# Mutations in a nanobody against a DUF1488 protein

The target is a DUF1488 domain-containing protein from Cohaesibacter. The site addressed by the binder, a nanobody, spans several strands and neighbouring loops.

Target sequence: MGLVFPNQTCNVDEDTGIIRFSGYDGLMEIRFSMTFETLDHLMKAHDEERQPHRQAFENLRSRIQNAAMRAYSRTRKSFYRLGLDSNF

Starting nanobody: QVQLVETGGGLVQPGGSLRLSCTASGFDSGNGIMNWVRQAPGKGLEWLSLIMVGNGFTSYADSVKGRFTISRDNAKNTLYLQMNSLQPDDTAVYFCARIEFNYFTGLSGAAQHWGQGTQVTVSS

In silico complex, binder last:
């Protein structure tokens, strides 16, 4: 209930090393980001082979989206940074 | 020049059904998230449902889940809301709304687009 992710892809910003994606709570856009470092650690933690960050995000999407949903349910904001302290 | 036009509203008896349509014109992409929203007399906006253009993802507010069905005809660039088991408290002006987003970034664009609304009245 509440937060959903109709657009299942992400933006991979090679210049800043940040991945961005959005969810929606009704008409409200809720924005999420994570660093390449965080995604790299997630890949290692779940035995994903080394791969481009877009592909890694797609392969780990459900874990990342679940962490985003948990962050949103805990504290309602319009922007979140998912770090190594997030439960993936 | 994006234009959204809702049709299909009207007077219906309790327990009845209506299908609303929303035809989009102007922008050629049709990209974004299409939504149904309503405003009952004296109340604020209530979000009802969405469908993602392209992948067909849908979601519903709990208040209408099981009674309302959102769908889209891509060839006609037309959004539908099938409303069943209507009750007096479904009486409202129903709007379609489009949230444009940048597919590449996954973020919304600058613009929301709204239709003028169509009145649905559920009454004996």
């Amino acid at each position: 209930m509440g937060l959903v992710f109709p657009n299942q892809t992400c933006n991979v910003d090679e210049d800043t090393g940040i991945i961005r994606f959005s969810g929606y709570d009704g008409l409200m856009e809720i924005r999420f980001s994570m660093t390449f470092e965080t995604l790299d650690h997630l890949m290692k933690a779940h035995d994903e082979e080394r791969q481009p960050h877009r592909q890694a995000f797609e392969n780990l999407r459900s874990r990342i989206q679940n962490a985003a949903m948990r962050a949103y349910s805990r504290t309602r904001k319009s922007f979140y940074r998912l770090g190594l302290d997030s439960n993936f | 020049q994006v234009q959204l036009v809702e049709t299909g509203g009207g007077l219906v008896q309790p327990g009845g059904s209506l299908r609303l349509s929303c035809t989009a014109s102007g922008f050629d992409s049709g990209n974004g998230i299409m939504n149904w929203v309503r405003q009952a007399p004296g109340k604020g906006l209530e979000w009802l449902s969405l469908i993602m253009v392209g992948n067909g993802f849908t979601s519903y507010a709990d208040s209408v889940k099981g009674r309302f069905t959102i769908s889209r005809d891509n060839a006609k660039n037309t959004l539908y809301l099938q409303m069943n088991s209507l009750q007096p408290d479904d009486t409202a002006v129903y709007f379609c709304a489009r949230i444009e987003f940048n597919y590449f970034t996954g973020l919304s664009g600058a613009a929301q687009h709204w239709g003028q609304g169509t009145q649905v009245t559920v009454s004996s």

Numbering runs sequentially along each chain, without an antibody scheme. All structures and binding outcomes here are computed predictions, not measurements.

At the start, the binder's CDR2 gathers around target loop residues V4, P6 and N7, while its framework meets G26 and L27. CDR1 and CDR3 add contacts that extend to target Y24 and E29. Each variant is made from, and compared with, the running best, initially the starting nanobody.

## N55W

Binder N55, in CDR2, hydrogen-bonds to the backbone of target P6. With N55W, predicted affinity worsens greatly. No reliable binding pose emerges, perhaps because the bulky indole cannot reproduce the small amide's bond.

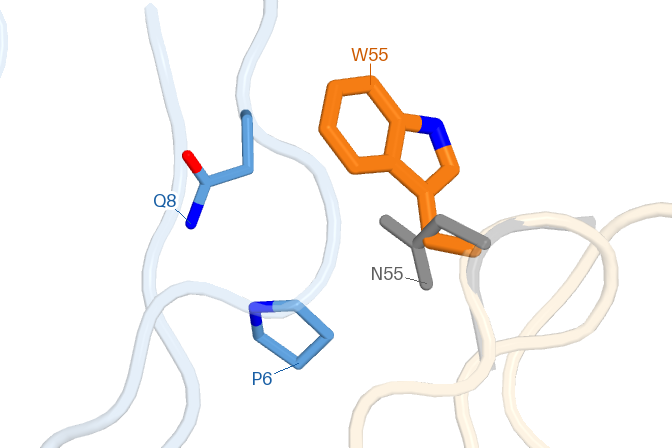
N55W laid onto the earlier pose near target P6 and Q8, with the old side chain gray, the new one orange and target residues blue. The close-ups each come from a single predicted structure, whose polar contacts are dashed; the discussion ignores those that don't recur across predictions.

## F104Q

Binder F104, in CDR3, has no consistent target contact. In the event of F104Q, affinity is expected to stay put. Glutamine finds no steady partner either, suggesting that this side chain contributes little. F104 is retained.

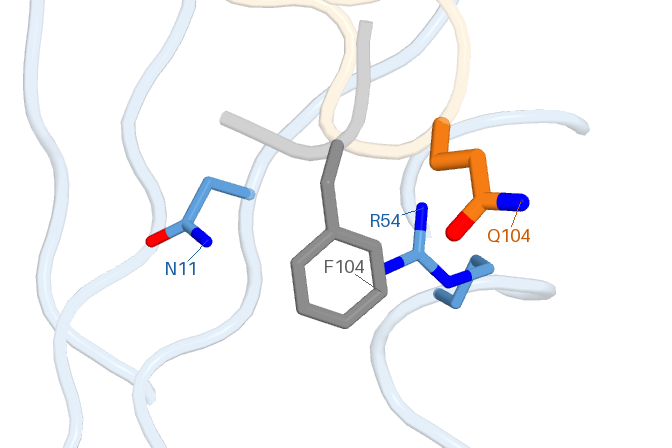
F104Q with target N11 and R54.

## M52L

Binder M52, in CDR2, lies against target P6 and N7. What happens to predicted binding with M52L is that it falls steeply. The nanobody can no longer be placed confidently. Leucine is also hydrophobic, but its branched shape may fit this spot poorly.

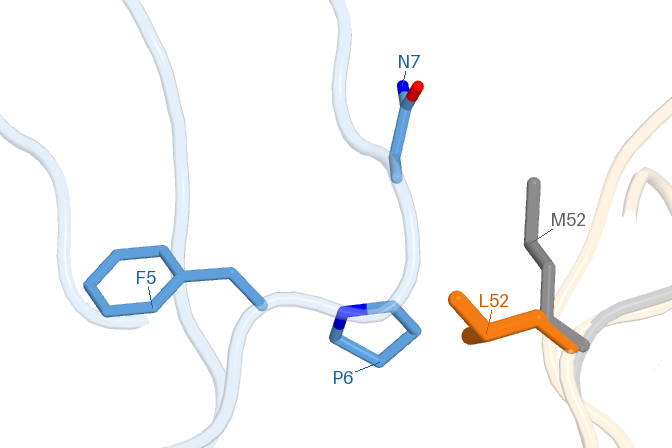
M52L laid onto the earlier pose, with target F5, P6 and N7.

## A110G

Binder A110, in CDR3, makes no lasting contact with the target. When it comes to A110G, modelled binding gets better, and the variant becomes the running best. Glycine makes no steady contact either, so contacts do not explain the gain. Its backbone freedom may help the loop settle.

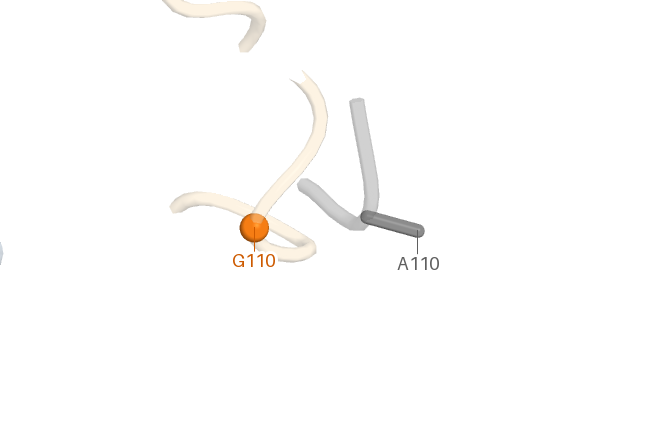
A110G, with the earlier binder laid onto the new pose.

## S108D

Binder S108, in CDR3, hydrogen-bonds to target E29, and its backbone bonds to both E29 and R31. After S108D, the binder is predicted to hold on more loosely than the running best does. Aspartate only grazes E29, probably because a hydroxyl donor has given way to a charge that repels the glutamate.

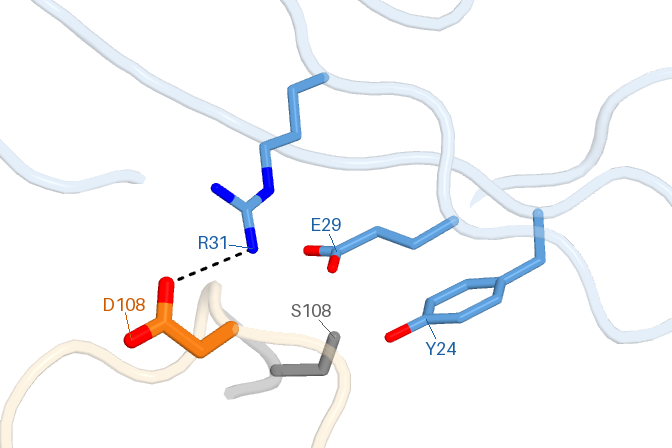
S108D with target Y24, E29 and R31.

## L107F

Binder L107, in CDR3, brushes target R20, F21, S22 and E29. Computed binding, given L107F, stays level. The ring rests against those residues and R31, and the backbone of binder F104 gains a hydrogen bond to target N11. The added contacts bring no evident benefit, so leucine stays.

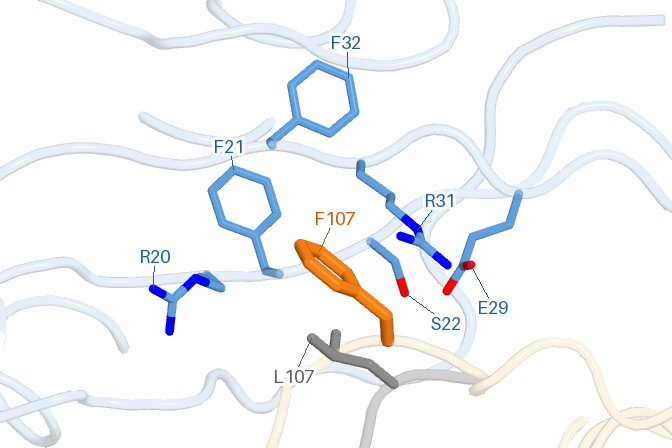
L107F with target R20, F21, S22, E29 and R31.

## Q112Y

Binder Q112, in CDR3, hydrogen-bonds to the backbone of target L27. With Q112Y, predicted affinity improves, and the mutation is carried forward with A110G. Tyrosine keeps the bond and adds packing against L27. This dual role seems to outweigh the loss of binder I99's contacts with target Y24 and L27.

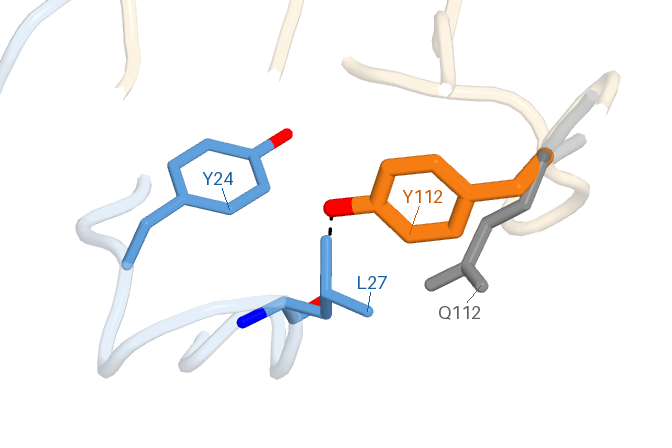
Q112Y with target Y24 and L27.

## L50Y

Binder L50, in CDR2, sits against target P6. In the event of L50Y, affinity is expected to decrease sharply. Modelling finds no dependable pose, suggesting that the space beside the proline cannot take a large aromatic ring.

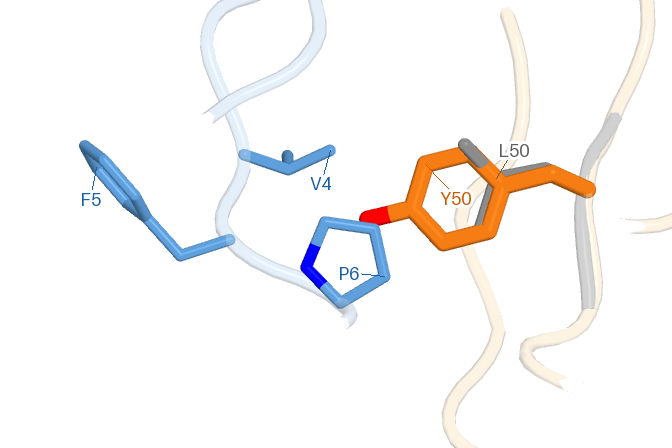
L50Y laid onto the earlier pose, with target V4, F5 and P6.

## F57K

Binder F57, in CDR2, covers target V4 and P6. With F57K, predicted binding goes down a long way. The pose becomes uncertain, plausibly because a flexible, charged lysine is a poor substitute for a ring on these nonpolar residues.

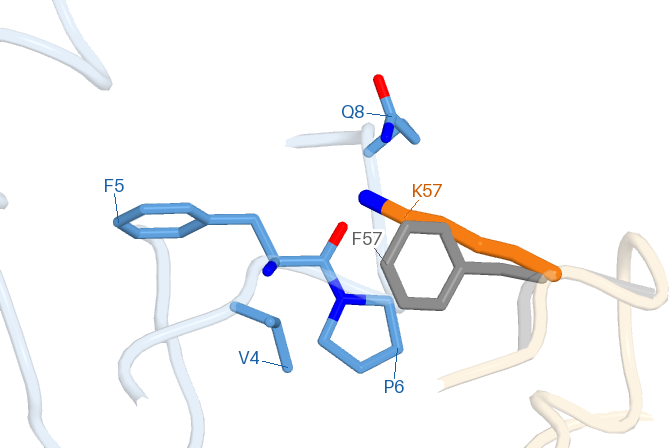
F57K laid onto the earlier pose, with target V4, F5, P6 and Q8.

## F57E

The same binder ring over target V4 and P6 now becomes glutamate. When it comes to F57E, modelled binding gets much worse. Glutamate makes no stable contact, binder S59 leaves target V4, and binder N55 and Y112 lose their bonds to the target backbone. With both charges disfavored, this patch appears to need hydrophobic cover.

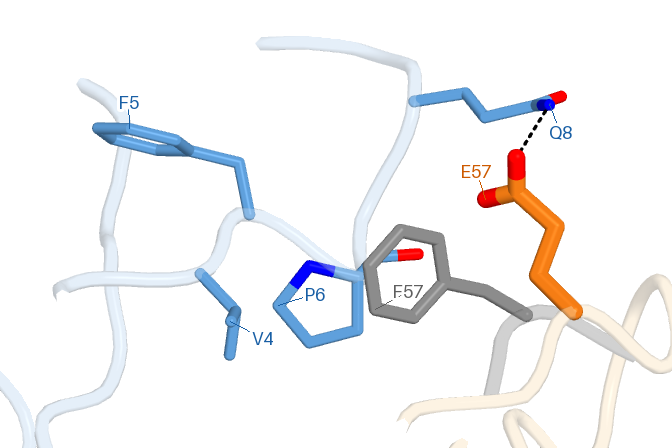
F57E with target V4, F5, P6 and Q8.

## L50N

Binder L50, which contacts target P6, is exchanged for a polar residue of similar size. After L50N, the binder is predicted to hold on far more loosely than the running best does. Asparagine merely skims target G26. Binder I99 and F101 gain contacts with target Y24 and P6, respectively, but binder M52 loses target N7, F57 loses V4, and N55 loses its bond to P6. Taken with L50Y, this suggests that both size and nonpolar character matter in seating CDR2.

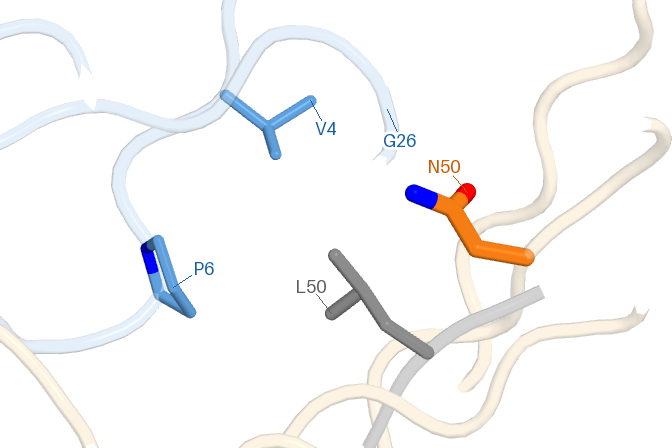
L50N with target V4, P6 and G26.

## Y112F

Binder Y112 lies against target L27 and hydrogen-bonds to its backbone. Computed binding, given Y112F, drops. Phenylalanine preserves the packing but not the bond. Since only the hydroxyl is removed, its bond probably accounts for tyrosine's advantage.

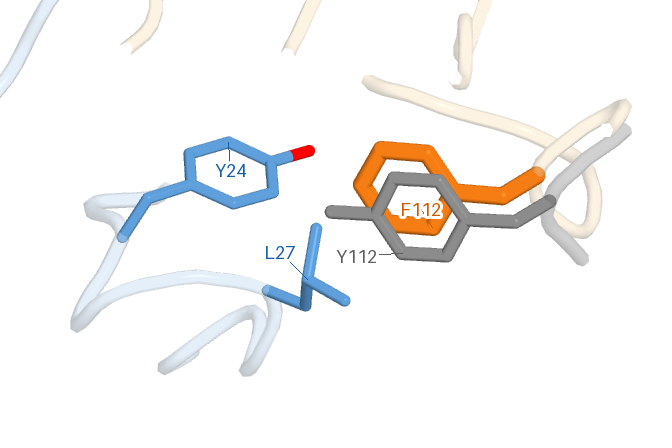
Y112F with target Y24 and L27.

## G109Q

Binder G109, in CDR3, has no regular partner on the target. With G109Q, predicted affinity is maintained. Glutamine finds none either, so there appears to be room for a side chain, although this one is not adopted.

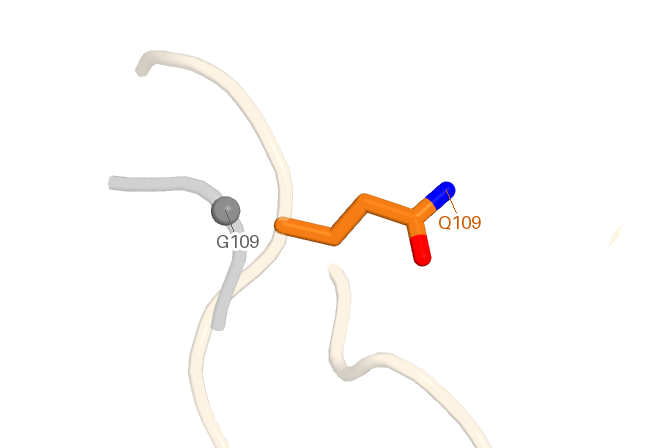
G109Q, with no target residue close enough to draw.

## G106V

The backbone of binder G106, in CDR3, hydrogen-bonds to target N7. In the event of G106V, affinity is expected to decrease greatly. No convincing pose remains. Valine may crowd the target or prevent a backbone conformation open to glycine.

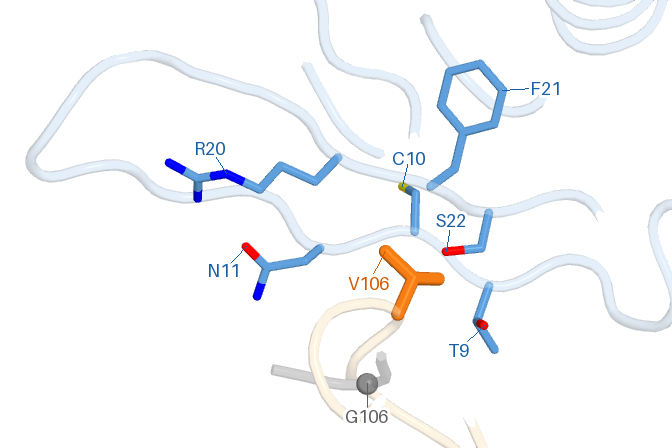
G106V with target T9, C10, N11, R20, F21 and S22.

## G109N

Binder G109, still without a steady target contact, now becomes asparagine. What happens to predicted binding with G109N is that it goes up, and the mutation joins the running best. Asparagine touches target R31 only lightly, which hardly explains the gain. Its shorter amide may suit the local loop shape better than glutamine's.

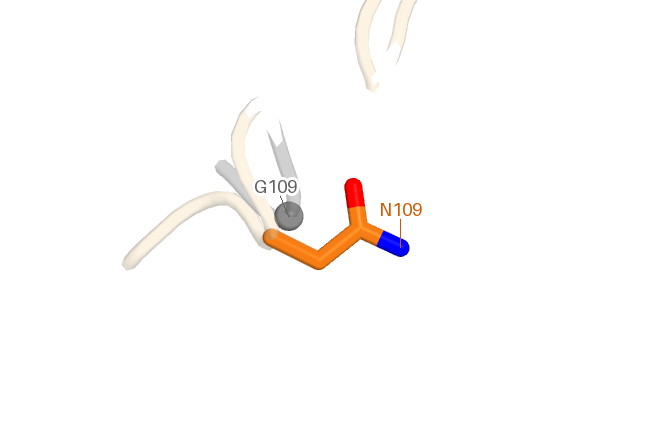
G109N, with no target residue close enough to draw.

## T105I

Binder T105, in CDR3, hydrogen-bonds through its backbone to target N11. When it comes to T105I, modelled binding gets worse. Isoleucine only brushes target N11 and R20. Binder G106 loses its bond to target N7, and binder L107 trades contact with N11 for R31. New backbone bonds from binder F104 to target N11 and from S108 to E29 apparently do not compensate. Threonine may therefore help position this stretch of loop.

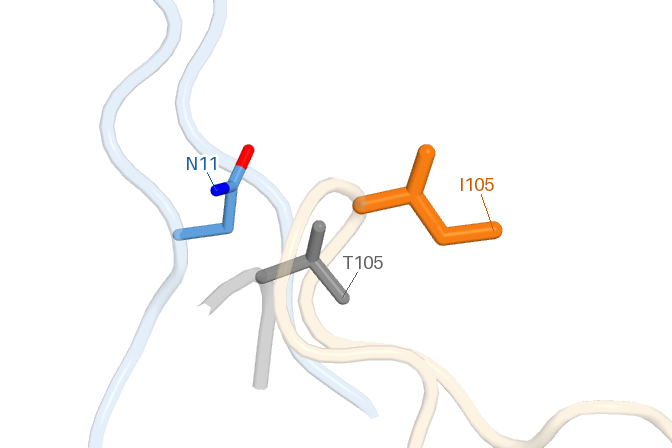
T105I near target N11, with the earlier binder laid onto the new pose.

## S108K

Binder S108 hydrogen-bonds to target E29 in the running best. After S108K, the binder is predicted to hold on far more loosely. Lysine makes no stable contact, the pose shifts, and binder G106 and L107 lose their contacts with target N7 and N11, respectively. Although its charge complements E29, lysine is probably too long to stand in for serine.

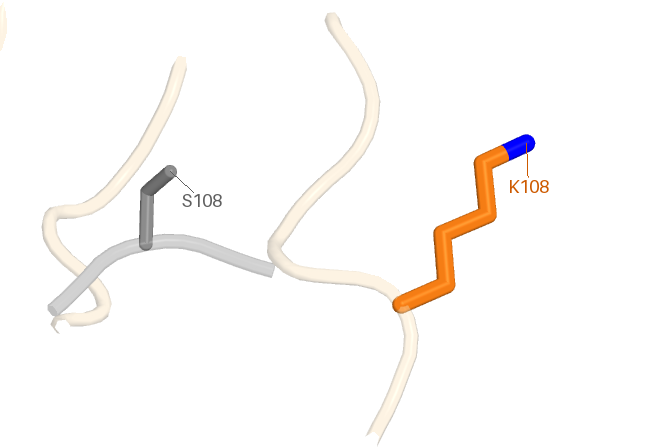
S108K, with the earlier binder laid onto the new pose.

## M52S

Binder M52 still rests on target P6 and N7. Computed binding, given M52S, stays level, and methionine is kept. Serine contacts P6 and hydrogen-bonds to its backbone, which may offset the lost N7 contact. This fits the idea that leucine's difficulty is one of shape.

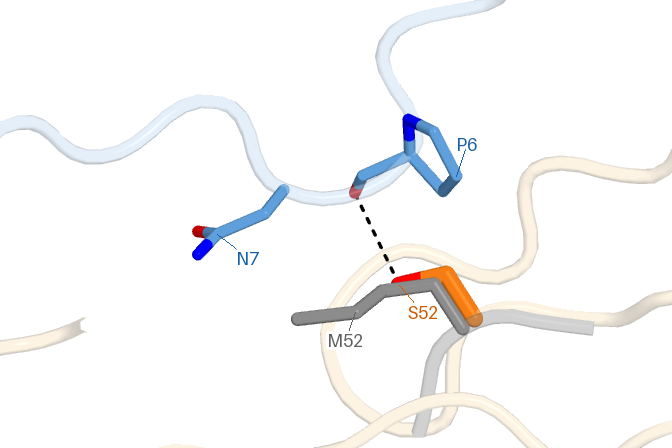
M52S with target P6 and N7.

## The design carrying G109N, A110G and Q112Y

The overall best design carries these three CDR3 mutations. It is predicted to bind far better than the start, and its interface is modelled with confidence.

Final sequence: QVQLVETGGGLVQPGGSLRLSCTASGFDSGNGIMNWVRQAPGKGLEWLSLIMVGNGFTSYADSVKGRFTISRDNAKNTLYLQMNSLQPDDTAVYFCARIEFNYFTGLSNGAYHWGQGTQVTVSS

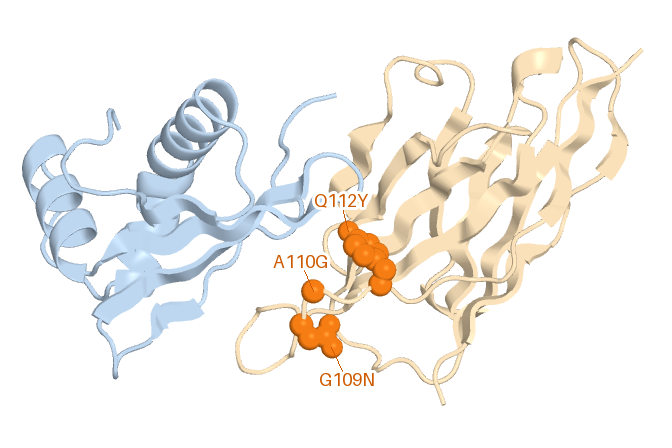
The final complex, with the target pale blue, the binder pale orange and side chains that differ from the start as orange spheres.

## What the target wants from a binder

Around target V4, P6 and N7, the predictions favor a closely fitted CDR2: a medium-sized nonpolar residue at binder position 50, a hydrophobic ring at 57 and a small hydrogen-bonding amide at 55. Position 52 accepts methionine or serine. At target L27, they favor tyrosine at binder position 112, which offers both packing and a hydrogen bond. Binder N35, V37, W47 and W114 also surround that leucine, although no variant tests them.

Along target N7, N11 and E29, the predictions favor threonine at binder position 105, glycine at 106 and a small hydroxyl donor at 108. Asparagine at 109 and glycine at 110 are also preferred, possibly through loop shape.

The changes to avoid, on these predictions, are added bulk at 50, 55 or 106, a polar amide at 50, leucine at 52, isoleucine at 105, either charge at 57 or 108, and loss of the hydrogen bond at 112.